The target is TsaE, a tRNA threonylcarbamoyladenosine biosynthesis protein from Pseudomonadota.

Target sequence: MEGEYLVRDASETQALGQSFAAVVTAPAMIHLQGDLGAGKTTFIQGMVRGFGTDVAVLSPTYTLVEEYTTKKGRVHHLDLYRISGPEEVESLGLRDRCGPEDIVLIEWPDRGGQAVPIPTWKVSLEYLDTGRSVSIAKTRE

Starting minibinder sequence: SIFRRFERLMHRLYKLLKKENYDKEELEKLRKEYEEILKELKKYVDEKEYNKLYEALKAMDQKKIMDIMERLFHIVEQAEIKYQ

Backbone model:
């Protein structure tokens, strides 16, 4: 799944996320990078469906963390857009979410600085006039 | 499509508000464009969701606008998937 992808709309963004979930196995730490409107949450909706649940995914902007029980493990969706610094990341209990059955999905990882663990995968989304560019890279094993 | 118009407007809004000293006249222009988009967007998105951004734009509340945009982007994208 590593590579560069062009997706033209929200449906293709979600479908790509679902396809990516097929190659992800717990434990995993996945950083999603991109500006507002680049499609991070829609990509994550696709991933959560691909992990094996039909629960609707809403952005956890205010709750900061959402959890899903899936066929591939326990999925933790964090959105760090609203945090004020690394100390707030530690209060979310991120260390306890990185067990052998856990998949962690983090939007806006740079907001957490060094408190955010090094990813196993990076997904970068860039808004284009014709759609989105999506980069998927494995960063460690 | 109305979904593409919404996406372009929100991206323009985001780029404008990233700037420390953004142009308030440009923000007012983007607010007026949002009003036009709402005439069709209301067919697909719950009024409570899109009105949160509309009220923040009327108040020119930069922080509130930024806080609302990510959630609204996702809601509109889910509507696009449902209705296309």
């Amino acid at each position: 799944m590593e590579g560069e992808y062009l997706v033209r709309d929200a449906s293709e963004t979600q479908a790509l996320g679902q396809s990516f979930a097929a190659v992800v196995t717990a434990p995993a730490m996945i950083h999603l990078q991109g500006d507002l409107g680049a499609g991070k949450t829609t990509f994550i909706q696709g991933m959560v469906r691909g992990f094996g649940t039909d629960v609707a995914v809403l952005s956890p902007t205010y709750t900061l963390v959402e959890e899903y029980t899936t066929k591939k493990g326990r999925v933790h969706h964090l959105d760090l857009y609203r945090i004020s610094g690394p100390e707030e990341v530690e209060s979310l209990g991120l260390r306890d979410r990185c067990g052998p059955e856990d998949i962690v999905l983090i939007e806006w990882p740079d907001r957490g600085g060094q408190a955010v663990p090094i990813p196993t995968w990076k997904v970068s989304l860039e808004y284009l006039d014709t759609g989105r560019s999506v980069s998927i890279a494995k960063t460690r094993e | 499509s109305i979904f593409r118009r919404f996406e372009r407007l929100m991206h323009r809004l985001y780029k404008l508000l990233k700037k420390e000293n953004y142009d308030k006249e440009e923000l007012e222009k983007l607010r007026k464009e949002y009003e036009e988009i709402l005439k069709e967007l209301k067919k697909y998105v719950d009024e409570k969701e899109y009105n949160k951004l509309y009220e923040a734009l009327k108040a020119m509340d930069q922080k509130k606008i930024m806080d609302i945009m990510e959630r609204l982007f996702h809601i509109v994208e889910q509507a696009e998937i449902k209705y296309q």

All structures and binding outcomes here are predictions from modeled complexes, not measurements.

## Design 1

The starting binder is the first template. It gets arginine in place of His11, which rests on the target's Tyr127 from helix 1, and aspartate in place of Ile81, which covers the target's Ala10, Ser11 and Gln14 from helix 4.

The variant's predicted affinity falls sharply, and no reliable bound arrangement emerges. Burying a charge where isoleucine sat is probably costly, though either change could be responsible.

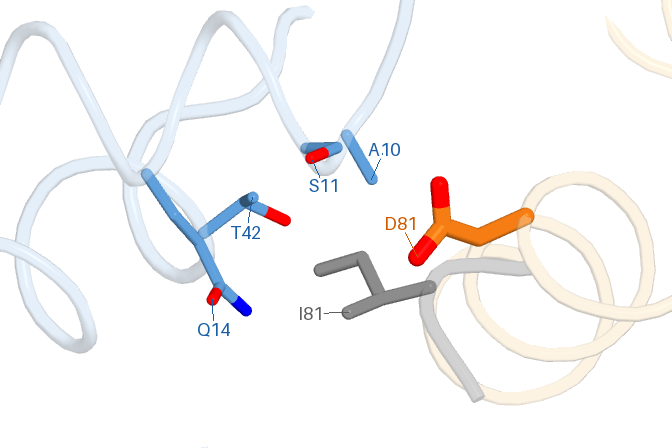
Aspartate (orange) in place of Ile81 (gray), with target residues Ala10, Ser11 and Gln14 in blue. Here and below, any dashes link polar atoms that lie close in one sampled model; a bond that most other predictions lack is treated as absent in the text.

## Design 2

Glutamate goes in place of Arg4, near the target's like-charged Arg132, and lysine in place of Arg71, which grazes the target's Leu58.

With these changes, modeled binding weakens. Glu4 finds no lasting partner, while Lys71 meets the target's Tyr62. Hydrogen bonds appear elsewhere, but the binder's Glu70 stops packing against the target's Trp108. These mixed shifts offer no clear explanation.

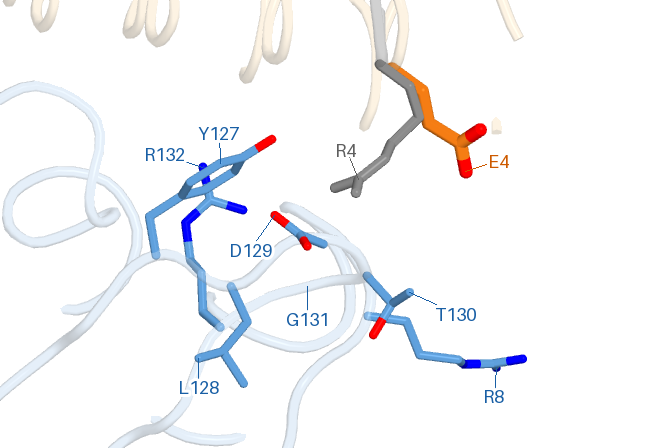
Glutamate in place of Arg4, with the target's Arg8, Tyr127 and Arg132.

## Design 3

This design has glutamate in place of Tyr14 and isoleucine in place of Glu70. Both original residues touch the target's Leu36, with the tyrosine also covering its Asp35 and the glutamate hydrogen-bonding to its Trp108.

In the model, the pair makes the binder far less sticky, with no convincing placement. Glu14 may repel Asp35, and isoleucine cannot supply a side-chain hydrogen bond.

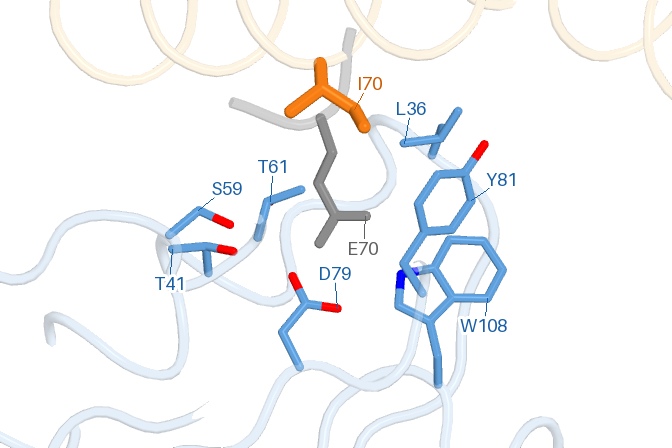
Isoleucine in place of Glu70, overlaid on the template's pose, with the target's Leu36 and Trp108.

## Design 4

Asparagine goes in place of Gln78, which skims the target's Gln14, Thr42 and Gln45, and threonine in place of Ile81, on the patch around the target's Ala10.

The prediction is that binding weakens greatly. The complex is too uncertain to interpret, but the smaller, more polar threonine plausibly covers that patch poorly.

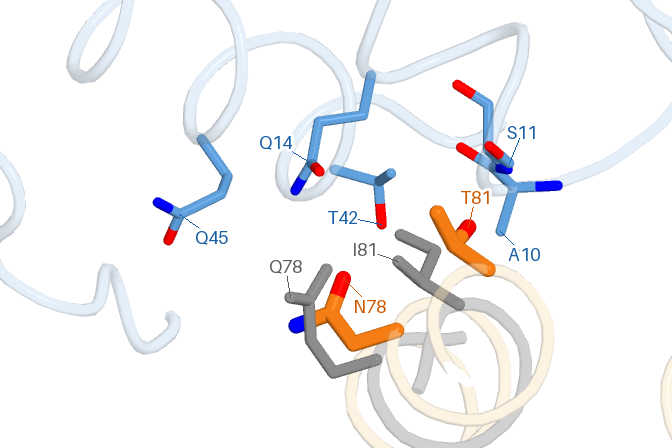
Threonine in place of Ile81 and asparagine in place of Gln78, overlaid on the template's pose, with the target's Ala10, Gln14 and Gln45.

## Design 5

Next come glutamate in place of Arg71, which brushes the target's Leu58, and aspartate in place of Glu77. On the target, Glu77's partners are Ala10 for packing, Thr42 for a hydrogen bond and Arg132 for a salt bridge.

For this mutant, computed binding is greatly enhanced, and it becomes the template. Asp77 keeps those partners and also packs against Thr42, while Glu71 has no stable contact. The binder's Glu70 leaves the target's Trp108 and like-charged Asp79, gaining a salt bridge to Lys40 and a hydrogen bond to the Gly37 backbone. The shorter acid may seat helix 4 better, though neither change is tested alone.

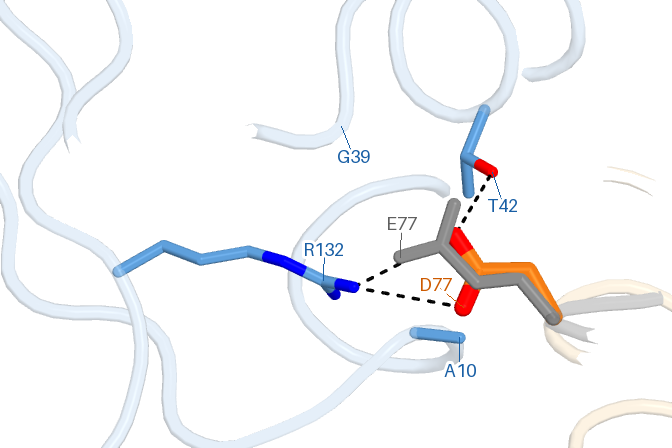
Aspartate in place of Glu77, with the target's Ala10, Thr42 and Arg132.

## Design 6

Arginine goes in place of Glu7, which touches the target's Tyr127 and pairs with its Arg132. Alongside is aspartate in place of Ile81, over the target's Ala10 patch.

Once these changes are made, the binder is expected to hold much more loosely. It has no dependable pose, echoing design 1 and casting suspicion on the shared Asp81.

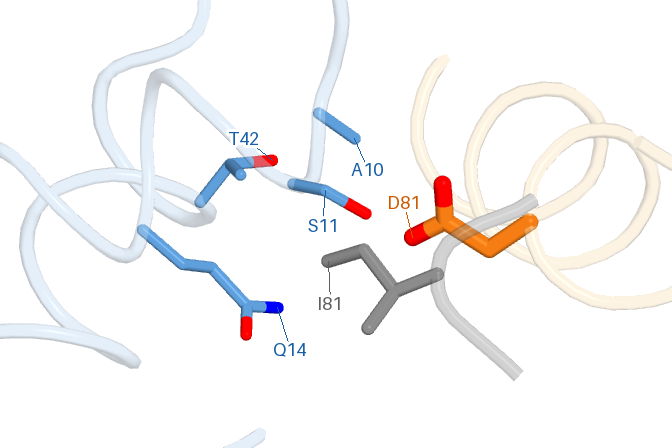
Aspartate in place of Ile81, with the target's Ala10, Ser11 and Gln14.

## Design 7

This design puts isoleucine in place of Glu7, the partner of the target's Tyr127 and Arg132, and asparagine in place of His74, which touches the target's Thr41 and hydrogen-bonds to its Val57 backbone.

Predicted affinity increases, making this the template. Ile7 keeps Tyr127 and Asn74 keeps Thr41, without the old polar links. The binder's Glu71 and Gln78 gain hydrogen bonds to the target's Tyr62 and Gln45, respectively, which may outweigh the losses.

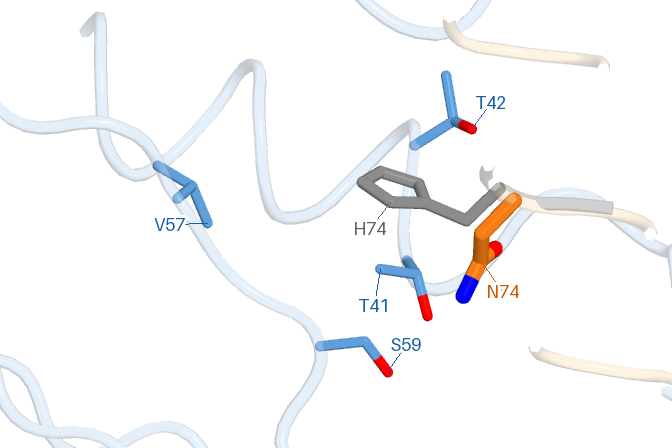
Asparagine in place of His74, with the target's Thr41 and Val57.

## Design 8

Valine goes in place of His11, now against the target's Gly37 and Tyr127, and serine in place of Ile81, against its Ala10 and Gln14.

With this pair, modeled binding weakens drastically, leaving no trustworthy complex. Both side chains shrink, so lost packing is a reasonable suspect.

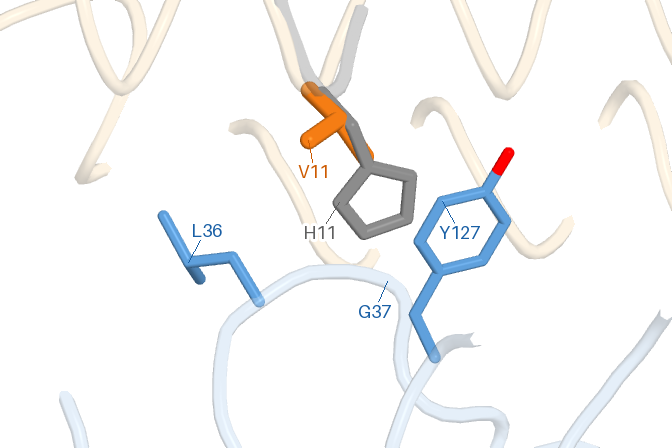
Valine in place of His11, overlaid on the template's pose, with the target's Gly37 and Tyr127.

## Design 9

Here threonine stands in place of Asn74, which touches the target's Thr41, and leucine in place of Asp77, which bonds to its Thr42 and Arg132.

The changes render the binder far less sticky in the model, and its position becomes uncertain. Leucine can form neither the acid's hydrogen bond nor its salt bridge, which likely contributes.

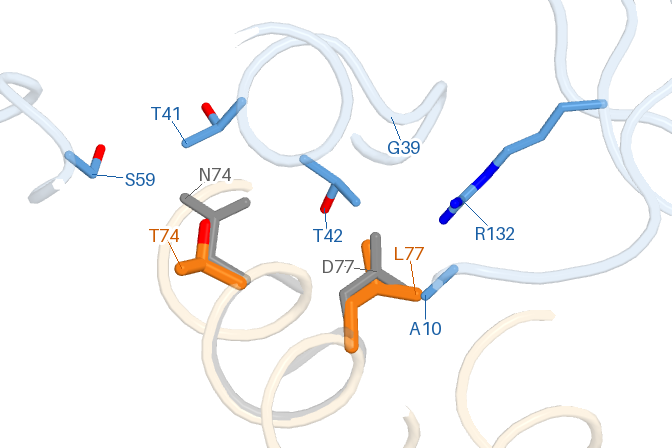
Leucine in place of Asp77 and threonine in place of Asn74, overlaid on the template's pose, with the target's Thr41, Thr42 and Arg132.

## Design 10

Methionine goes in place of Ile68, which just reaches the target's Tyr62 and Arg82, and asparagine in place of Phe73, which lies across its Leu36 and Gly37.

The expectation is much weaker binding. Met68 has no regular partner, and Asn73 retains only Gly37. The binder's His11 and Glu70 lose their contacts with that glycine, suggesting the aromatic ring helps seat the binder on this loop.

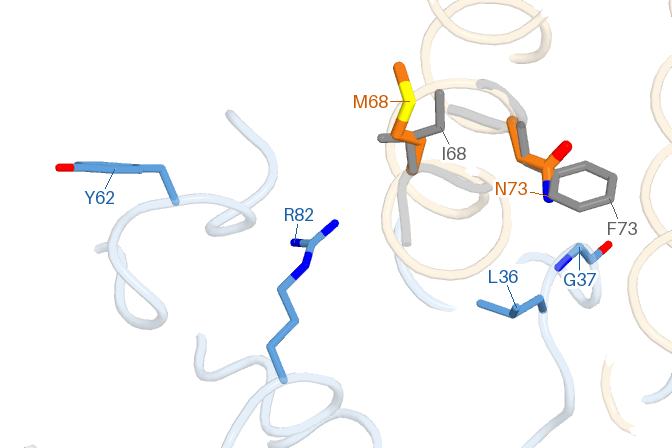
Asparagine in place of Phe73 and methionine in place of Ile68, with the target's Leu36, Gly37, Tyr62 and Arg82.

## Design 11

This design has tyrosine in place of His11, beside the target's Gly37 and Tyr127, and methionine in place of Glu70, which touches its Leu36 and bonds to Gly37 and Lys40.

The mutant's computed binding is greatly diminished. Tyr11 keeps only Tyr127, and Met70 lies against the target's Leu36 and Tyr81. Nonpolar packing seems a poor substitute for the acid's polar bonds.

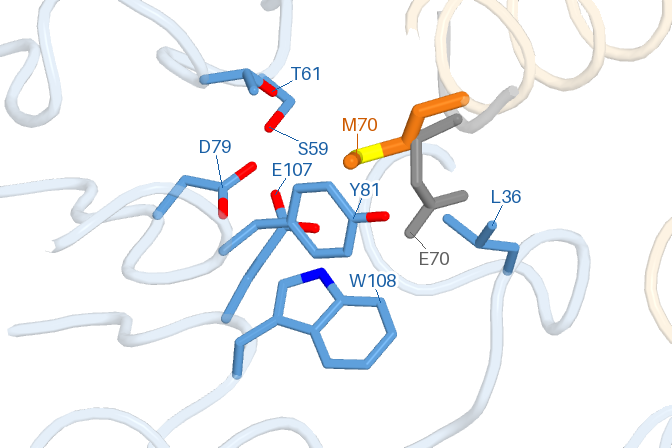
Methionine in place of Glu70, with the target's Leu36 and Tyr81.

## Design 12

Methionine goes in place of His11, against the target's Gly37 and Tyr127, and leucine in place of the terminal Gln84, which grazes its Asp9.

With both installed, the binder is predicted to hold far more loosely. Met11 keeps histidine's partners and Leu84 rests on Asp9. However, the binder's Tyr14 loses the target's Asp35, and its Glu70 loses the bond to Gly37, so the cost may be indirect.

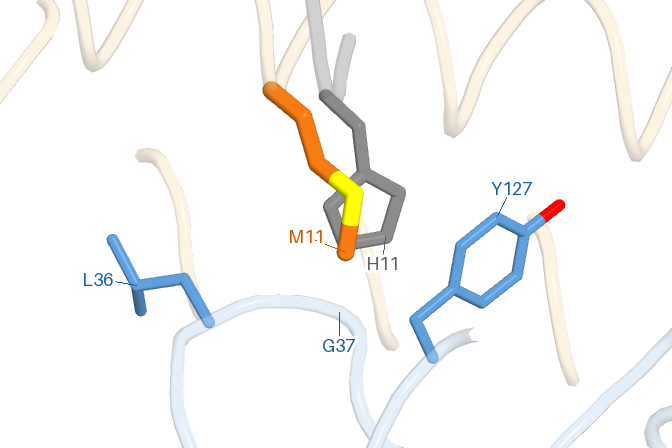
Methionine in place of His11, with the target's Leu36, Gly37 and Tyr127.

## Design 13

Next are valine in place of Glu71 and serine in place of Gln78. The original residues hydrogen-bond to the target's Tyr62 and Gln45, respectively.

The variant's predicted affinity decreases. Each replacement hardly meets its partner, probably because valine has no polar group and serine is too short.

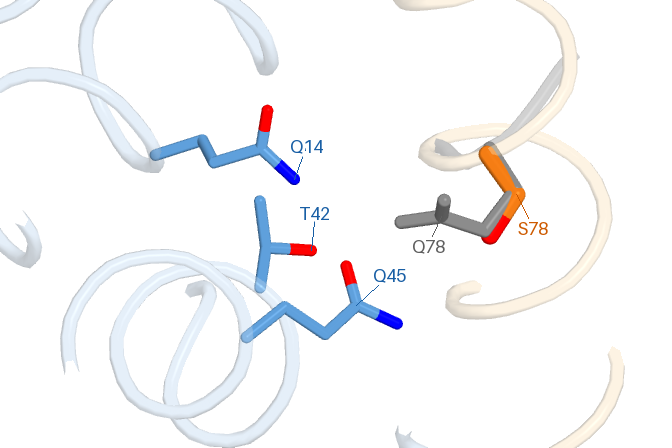
Serine in place of Gln78, with the target's Gln14, Thr42 and Gln45.

## Design 14

Arginine goes in place of Ile7, which rests on the target's Tyr127, and isoleucine in place of Met66, whose backbone hydrogen-bonds to the target's Tyr81.

With these changes, modeled binding improves, and this becomes the template. Arg7 sits near the target's like-charged Arg132, and Ile66 only brushes the target's Leu36 and Tyr81. The contacts do not explain the gain.

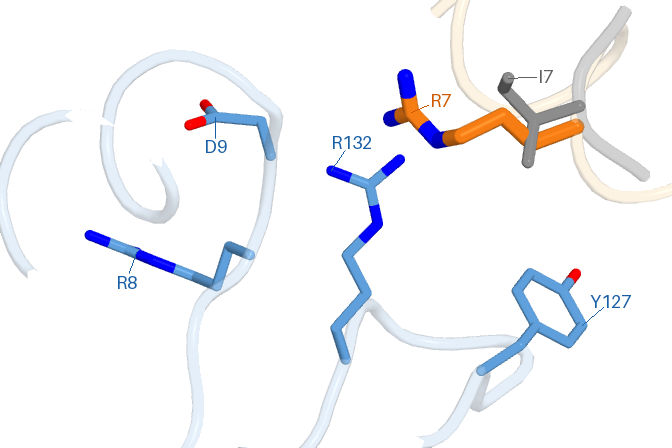
Arginine in place of Ile7, with the target's Asp9, Tyr127 and Arg132.

## Design 15

This design puts glutamate in place of Gln78, bonded to the target's Gln45, and aspartate in place of Ile81, against its Ala10 and Gln14.

In the model, the binder becomes much less sticky and lacks a credible pose. Added acids may be unwelcome so near the target's Asp9, on top of losing isoleucine's packing.

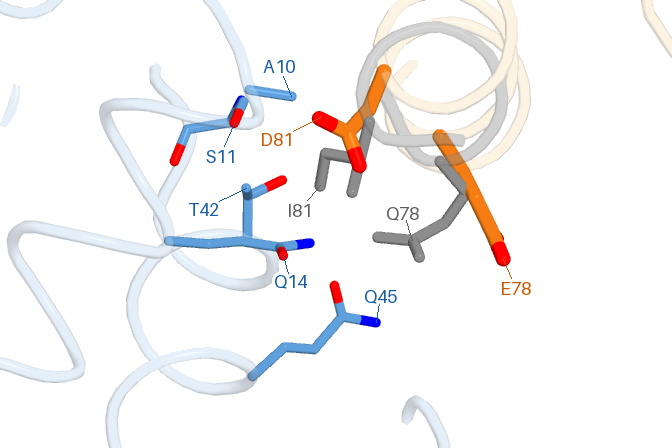
Aspartate in place of Ile81 and glutamate in place of Gln78, with the target's Ala10, Gln14 and Gln45.

## Design 16

Aspartate in place of Ile81, over the target's Ala10 and Gln14, now comes with arginine in place of Gln84, which hydrogen-bonds to the target's Asp9.

The prediction is a steep loss of binding, with no well-defined complex. A nearby positive charge apparently cannot compensate for Asp81.

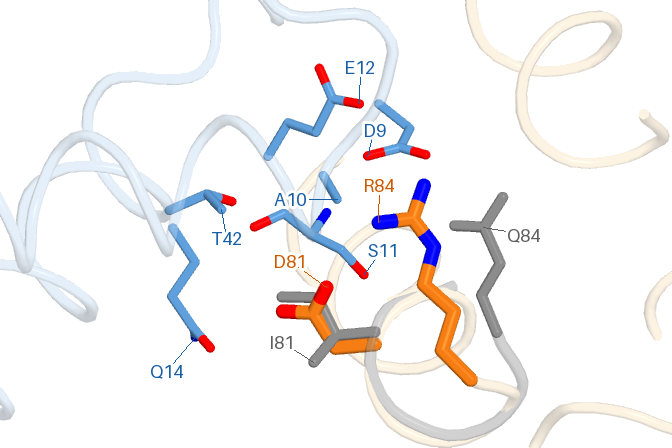
Aspartate in place of Ile81 and arginine in place of Gln84, overlaid on the template's pose, with the target's Asp9, Ala10 and Gln14.

## Design 17

Tyrosine goes in place of Met69, which leans on the target's Leu36, and leucine in place of Gln78, the partner of the target's Gln45.

For this mutant, computed binding is diminished. Tyr69 still meets Leu36, but the binder's Phe73 no longer does, and Leu78 makes no lasting contact. Crowding by the new ring and the missing hydrogen bond could both matter.

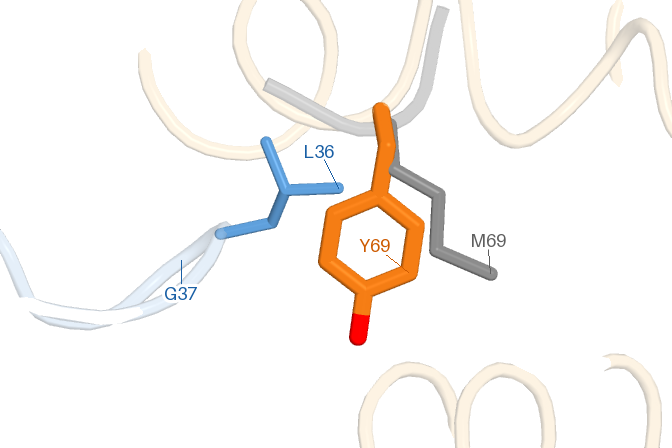
Tyrosine in place of Met69, with the target's Leu36 and Gly37.

## Design 18

Threonine goes in place of Gln78, bonded to the target's Gln45, and leucine in place of Ile81, against its Ala10 and Gln14.

Once these changes are made, the binder is expected to hold more loosely. Leu81 covers the target's Ala10, Ser11 and Gln14, while Thr78 has no consistent partner. The lost hydrogen bond is a likely cause, though leucine's different shape may contribute.

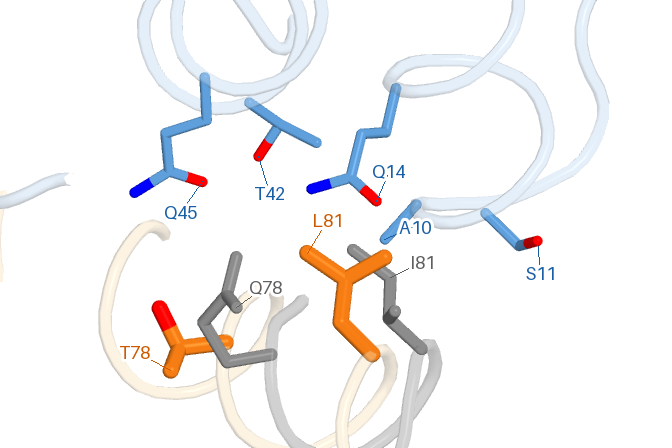
Leucine in place of Ile81 and threonine in place of Gln78, with the target's Ala10, Ser11, Gln14 and Gln45.

## What TsaE wants from a binder

Design 14 ranks best overall, with predicted binding far above the start. It carries Glu71 and Asp77 from design 5, Asn74 from design 7, and its own Arg7 and Ile66.

Final sequence: SIFRRFRRLMHRLYKLLKKENYDKEELEKLRKEYEEILKELKKYVDEKEYNKLYEALKAMDQKKIIDIMEELFNIVDQAEIKYQ

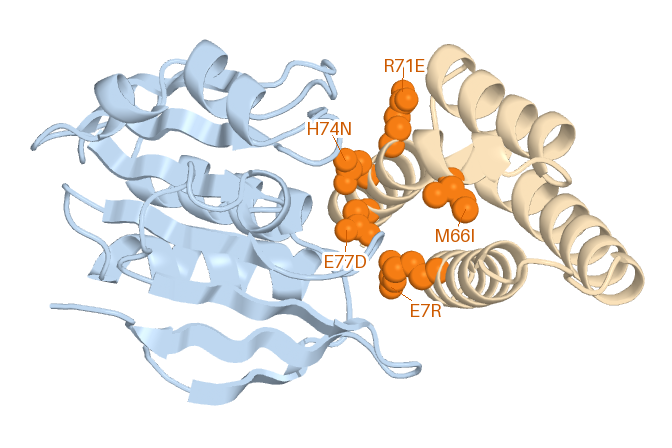
The final complex, with the target pale blue, the binder pale orange and side chains that differ from the start as orange spheres.

Because the changes come in pairs, preferences at single positions remain inferences. The predictions favor well-placed acids on the binder's helix 4: Glu70 for the target's Lys40 and Gly37 backbone, and Asp77 for its Thr42 and Arg132. They also favor a long, neutral polar side chain at binder position 78, where glutamine reaches the target's Gln45.

Around these bonds, the favored binder supplies close packing. Its Tyr14, Met69 and Phe73 surround the target's Leu36, its His11 spans the target's Gly37 and Tyr127, and its hydrophobic Ile81 covers the target's Ala10 and Gln14. Binder position 7 looks more permissive, accepting acidic, nonpolar and basic side chains.

On the binder, the predictions argue against polar or charged residues at 81, nonpolar replacements for the acids at 70 and 77, and giving up His11 or the aromatic rings at 14 and 73.